User: The target is a Streptomyces protein with a killer toxin-like beta/gamma crystallin domain, and the binder is a nanobody.

Target sequence: MKLNRYLSTVGTAAVLLTGMGSAPAQAQDYGFGCINPGGAAIYTVCEMGIHLGGGESVEVDLHESGGYPVHVCVEPAGGGWDLGCAWMVPGSRAKVATNTTGYTRSVQLIVDTNALVDVRVAGVYRKVA

Starting nanobody: EVQLVESGGGLVQAGESLRLSCAASGSIGSFLDMGWYRQPPGKQREGVAAIFSDGSTQYAESVKGRFAISKANAKNTVYLQMNSLRPEDTAVYYCKVMLPSPRYWGQGTQVTVSS

Folding the sequences together gives this model.
Amino acid sequence: MKLNRYLSTVGTAAVLLTGMGSAPAQAQDYGFGCINPGGAAIYTVCEMGIHLGGGESVEVDLHESGGYPVHVCVEPAGGGWDLGCAWMVPGSRAKVATNTTGYTRSVQLIVDTNALVDVRVAGVYRKVA
Amino acid sequence: EVQLVESGGGLVQAGESLRLSCAASGSIGSFLDMGWYRQPPGKQREGVAAIFSDGSTQYAESVKGRFAISKANAKNTVYLQMNSLRPEDTAVYYCKVMLPSPRYWGQGTQVTVSS
Repeated sequence: MKLNRYLSTVGTAAVLLTGMGSAPAQAQDYGFGCINPGGAAIYTVCEMGIHLGGGESVEVDLHESGGYPVHVCVEPAGGGWDLGCAWMVPGSRAKVATNTTGYTRSVQLIVDTNALVDVRVAGVYRKVA
Repeated sequence: EVQLVESGGGLVQAGESLRLSCAASGSIGSFLDMGWYRQPPGKQREGVAAIFSDGSTQYAESVKGRFAISKANAKNTVYLQMNSLRPEDTAVYYCKVMLPSPRYWGQGTQVTVSS
């Protein structure tokens, strides 16, 4: 039941970093890290409990993915249809999803790969208007 | 937009071979990787083989040396050659294609290996 397969990157501890003074709207960068287990058919939840206001988007800077491109998606908390996805490589930035509703939604950040080896994924996300 | 069609499954005897195909419509040639997965009866879907855009391949330990994944870009098709089949290879086999956006699964093809 625990997300131990997402081990050292469960980063529940470290992912809540304050930003380094980024955008004018003072978007805060949050670190995330996780391991997508090799051979698993299901995606990995890398960050939970993201409260995304109406009209806000999740933007991701991908820092590491073990040499593999990864599918980064944002979906409702607990699963469901993705709000959006991006195919990302390290060093890339993408606006992954936008909350097009008029109310705040609880969402989560997930990653997926076809690799049969564990893939360490790390980066930062931020909420932008 | 992209459709994946698996074929080539069936009923075979242990020790025989099958070749599965996964044909994709659309811009498969720009995909970054494709994978074969299987779901044995009563079990969770598990990865079997993967092929990446650089041509490198990976295999689950249980199939290494018996299965081979390959790709025919001109046909937008990925193959899984399955040799020396065993009853424990019985499963529904699925392909999964990772495109720039989004990812796609096929509907599956049944492989049954009897003693």

What is the site like?

Model: It combines target strands carrying H71, W87 and D112 with loops carrying A41, Y68 and the stretch from T113 to L116. Numbering is sequential along each chain, without an antibody scheme. Every structure and binding outcome here is computed, not measured.

User: What does A50L do? This CDR2 alanine rests against the target's N114.

Model: It is predicted to weaken binding sharply. No reliable pose emerges, perhaps because leucine needs more room than this spot offers. The starting design remains the parent, the best so far, on which each new design is built.

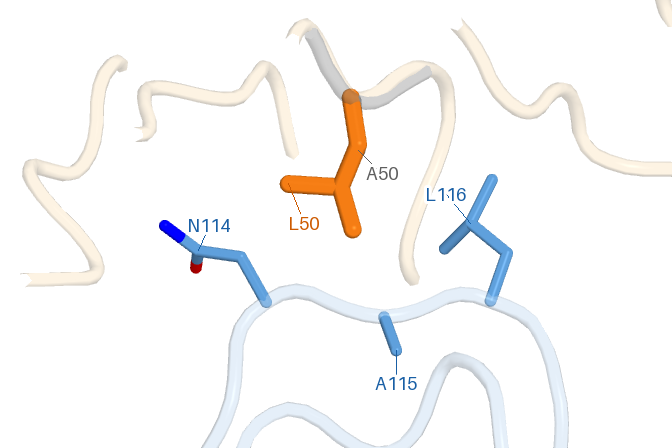
A50L laid onto the parent's pose near target N114, A115 and L116, with the old side chain gray, the new one orange and target residues blue. Throughout, dashed lines are the polar contacts of just the one model drawn; the text goes by what most predictions agree on, which may be fewer bonds.

User: And S101M in CDR3, where serine grazes the target's H71 and C85?

Model: Predicted binding hardly changes, so the parent stays. Methionine only skims target H71, suggesting a peripheral position.

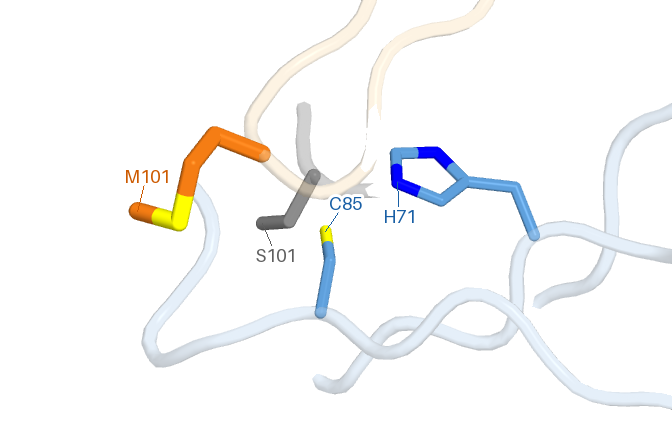
S101M with target H71 and C85.

User: K96 in CDR3 forms a salt bridge with the target's D112. What about K96L?

Model: The swap is predicted to destabilize the complex severely and is dropped. The binder's placement becomes uncertain. Leucine cannot pair with a carboxylate, so the lost charge is a likely cause.

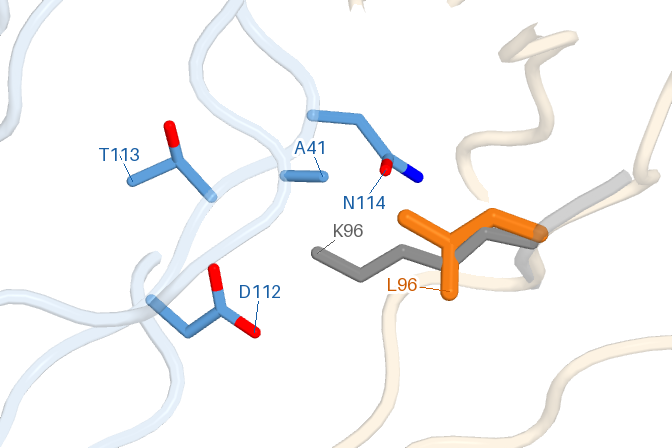
K96L laid onto the parent's pose near target A41, D112, T113 and N114.

User: How does G35Q fare? This CDR1 glycine just brushes the target's N114.

Model: It is predicted to impair binding greatly, so glycine stays. There is no dependable pose to inspect, but a side chain here may crowd the target loop.

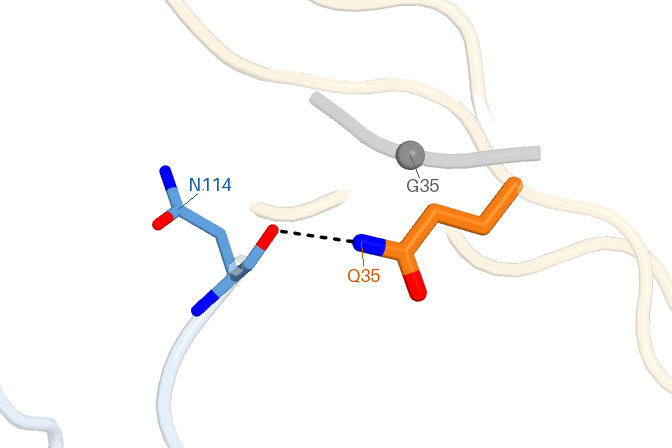
G35Q with target N114.

User: What about L32G, removing a CDR1 side chain that lies against the target's W87?

Model: Binding is predicted to stay about level, and the parent is unchanged. Glycine makes no consistent target contact, so the leucine's packing appears dispensable.

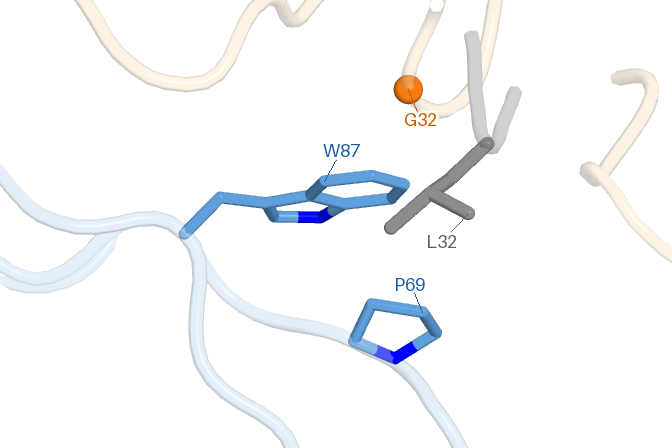
L32G with target P69 and W87.

User: Suppose L32I, D33R and L99N come together. Binder L32 and D33 lie against the target's W87, while L99 grazes its H71.

Model: This design is predicted to weaken binding heavily and is set aside. It has no convincing pose. Replacing aspartate with a long, positive arginine could be disruptive, but no swap can be singled out.

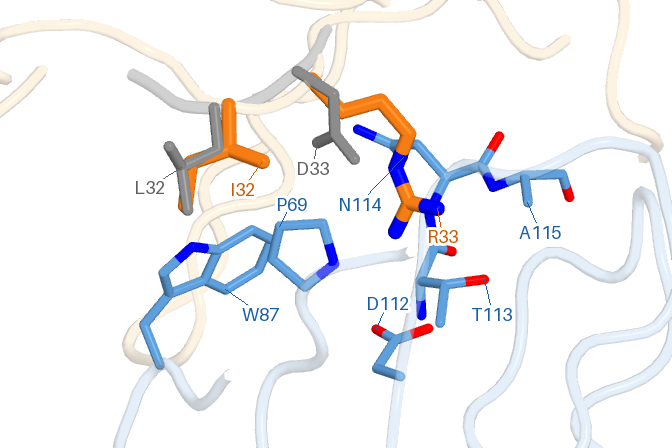
D33R and L32I laid onto the parent's pose near target P69, W87, D112, T113, N114 and A115.

User: F52 in CDR2 sits against the target's Y68 and A115. What does F52W do?

Model: It is predicted to strengthen binding, and this design becomes the parent. Tryptophan keeps those contacts and adds target P69 and N114, although binder M98 loses its packing on target W87. The larger ring probably covers this loop surface more fully.

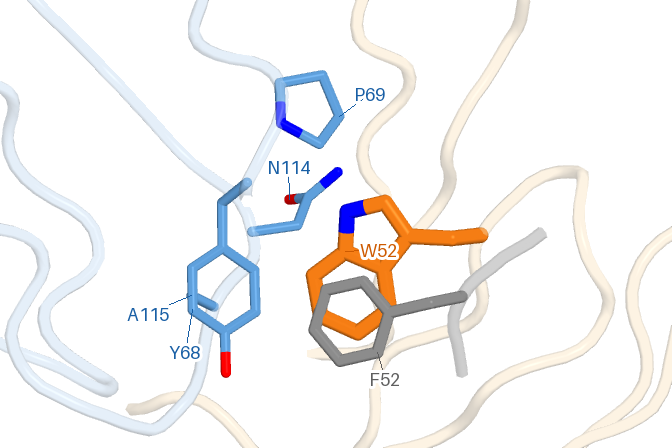
F52W with target Y68, P69, N114 and A115.

User: And P102Y, where the CDR3 proline makes only glancing contact with the target's H71?

Model: The swap is predicted to stabilize the complex, so it joins W52 in the parent. Tyrosine still only grazes target H71, while binder D33 gains a hydrogen bond to target W87. The effect may be indirect, as the tyrosine's own contacts don't explain it.

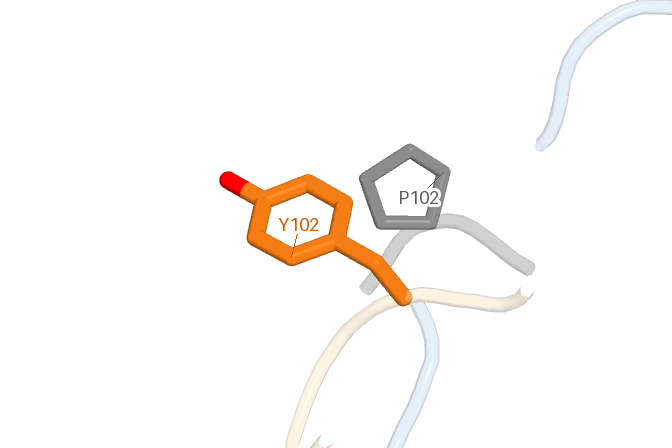
P102Y, with no target residue close enough to draw.

User: What about W52F, M98N and P100L together? W52 covers the target's Y68, P69, N114 and A115. M98 meets its H71 and D112 through N114, and P100 has a backbone hydrogen bond with its W87.

Model: Together they are predicted to impair binding markedly, and none is kept. F52 loses target P69, while N98 packs only against target H71 and W87. L100 keeps the backbone bond and adds one to target H71, but binder D33 loses its bond to target W87. Reduced packing at binder 52 and 98 may contribute, though the effects are entangled.

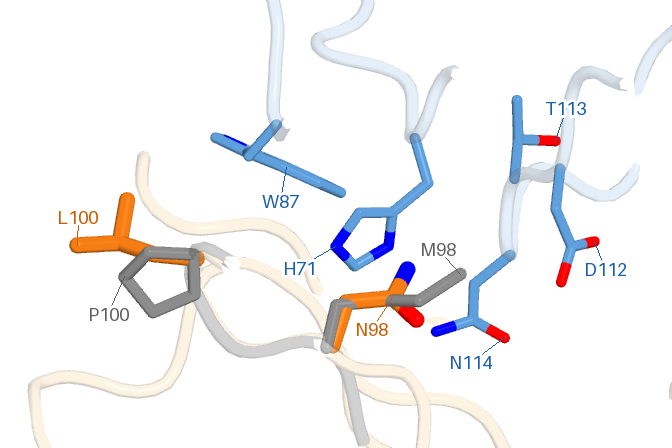
M98N and P100L with target H71, W87, D112, T113 and N114.

User: What if that same methionine changes alone, as M98F?

Model: Predicted binding is essentially unchanged, so methionine stays. Phenylalanine retains target H71, D112 and T113 and trades N114 for W87. Either large hydrophobic side chain seems to fit.

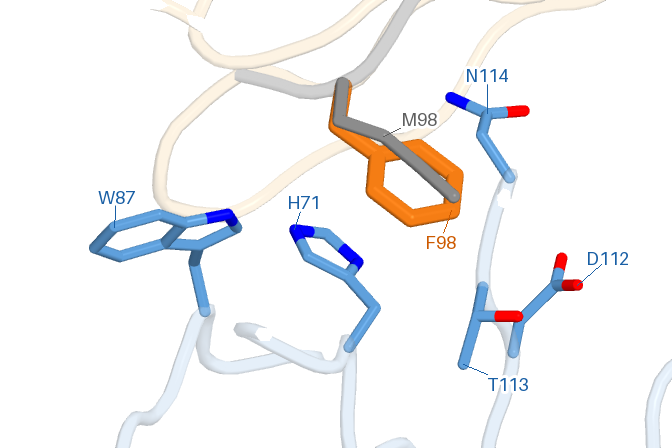
M98F with target H71, W87, D112, T113 and N114.

User: How about G35N, Y59H and S101N? The old residues lightly touch the target, G35 at N114, Y59 at L116, and S101 at H71 and C85.

Model: The combination is predicted to destabilize the complex substantially, and the parent stands. H59 and N101 remain marginal. N35 hydrogen-bonds to target N114, but binder D33 and Y37 lose their bonds to it, and D33 also loses its bond to target W87. As G35Q suggested, a side chain at 35 may intrude, though this design doesn't isolate it.

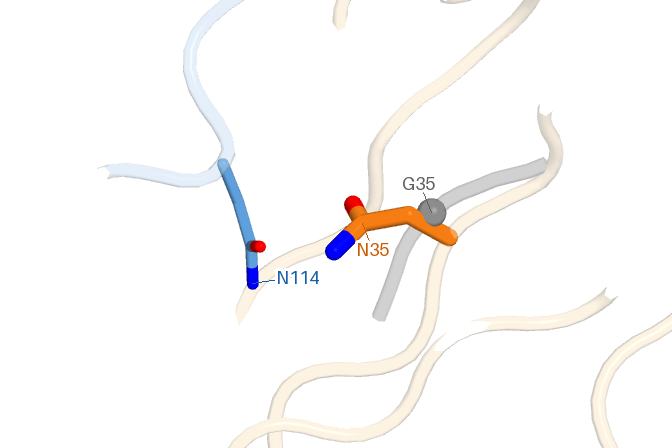
G35N near target N114, with the old binder laid onto the new pose.

User: Q58 in CDR2 hydrogen-bonds to the target's Y68 and L116 backbone and packs against both residues. What does Q58T do?

Model: It is predicted to weaken binding greatly and is discarded. Threonine merely brushes target L116. Although polar, it is probably too short to replace glutamine's bonds.

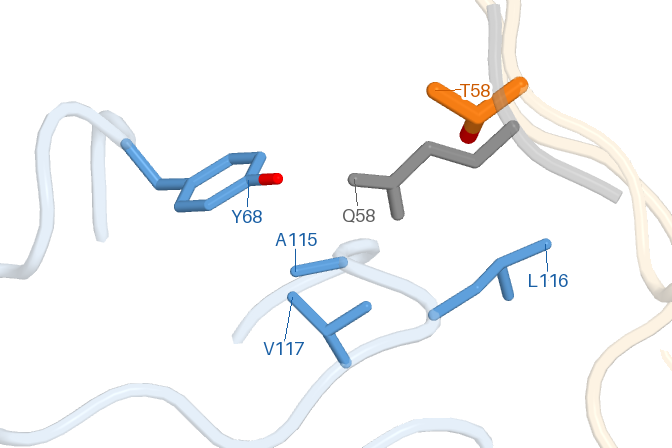
Q58T with target Y68, A115, L116 and V117.

User: What does S101M do in the current parent, where serine still skims the target's H71 and C85?

Model: Again, binding is predicted to hold steady, and serine stays. Methionine makes the same faint contacts, so its extra length apparently adds little.

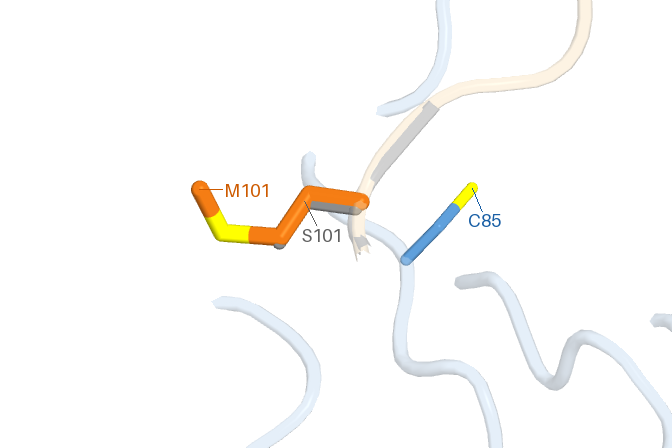
S101M with target C85.

User: And M34V, S53P and P100R together? M34 grazes the target's N114, S53 has no consistent target contact, and P100 bonds to the backbone of its W87.

Model: This design is predicted to improve binding and becomes the parent with all three swaps. V34 still grazes target N114, P53 now rests on target W87, and R100 keeps the backbone bond. Binder D33 and K96 gain backbone hydrogen bonds to target N114, and K96 also bonds to target T113's backbone. The added packing and bonds may explain the gain, but no single swap earns the credit.

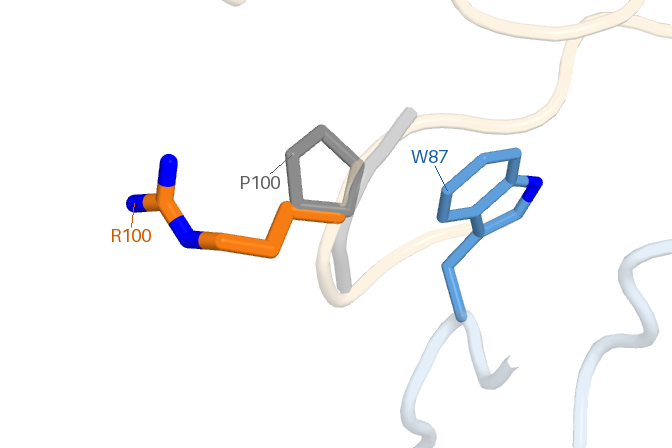
P100R with target W87.

User: What about V34M, W52F and M98G? V34 brushes the target's N114, W52 covers its Y68, P69, N114 and A115, and M98 meets its H71, D112 and T113.

Model: They are predicted to impair binding severely, so the parent stays. M34 still brushes target N114, F52 loses target P69, and G98 only skims target W87. Binder D33 loses its bond to target W87 and its backbone bond to target N114. Lost packing is a plausible cause, but the shares are unknown.

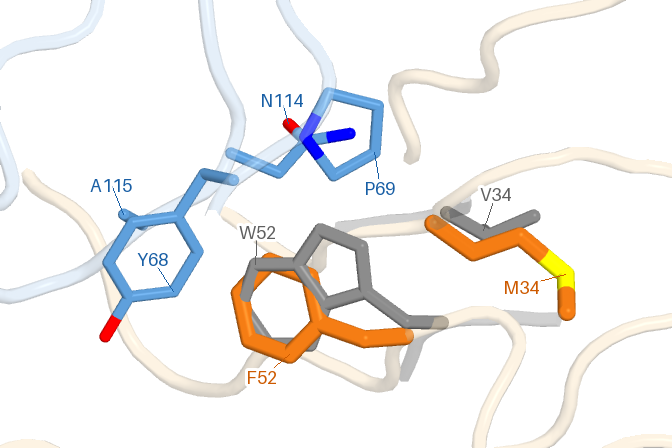
W52F and V34M with target Y68, P69, N114 and A115.

User: Which design is best overall?

Model: The one carrying M34V, F52W, S53P, P100R and P102Y. It is predicted to strengthen binding greatly over the start, with a confidently modelled interface.

Final nanobody: EVQLVESGGGLVQAGESLRLSCAASGSIGSFLDVGWYRQPPGKQREGVAAIWPDGSTQYAESVKGRFAISKANAKNTVYLQMNSLRPEDTAVYYCKVMLRSYRYWGQGTQVTVSS

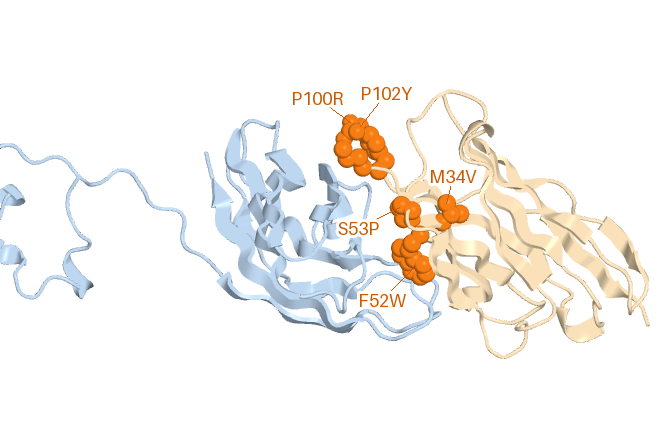
The final complex, with the target pale blue, the binder pale orange and side chains that differ from the start as orange spheres.

User: What does this target want from a binder?

Model: The predictions favor a positive side chain at binder 96 for target D112, tryptophan at 52 over target Y68 and P69, and glutamine at 58 to reach target Y68 and L116. Methionine or phenylalanine suits binder 98, against target H71, D112 and T113.

Around target N114, they favor small residues at binder 35 and 50, leaving room for hydrogen bonds from binder D33 and Y37. Binder R103 also forms salt bridges with target D82 and D112, though it is never varied. Tyrosine at binder 102 is favored for unclear reasons, and V34, P53 and R100 are supported only as a group. Binder 32 and 101 appear tolerant.

The changes to avoid are bulk at binder 35 or 50, loss of charge at 96, a shorter side chain at 58, and probably shrinking 52 and 98 together.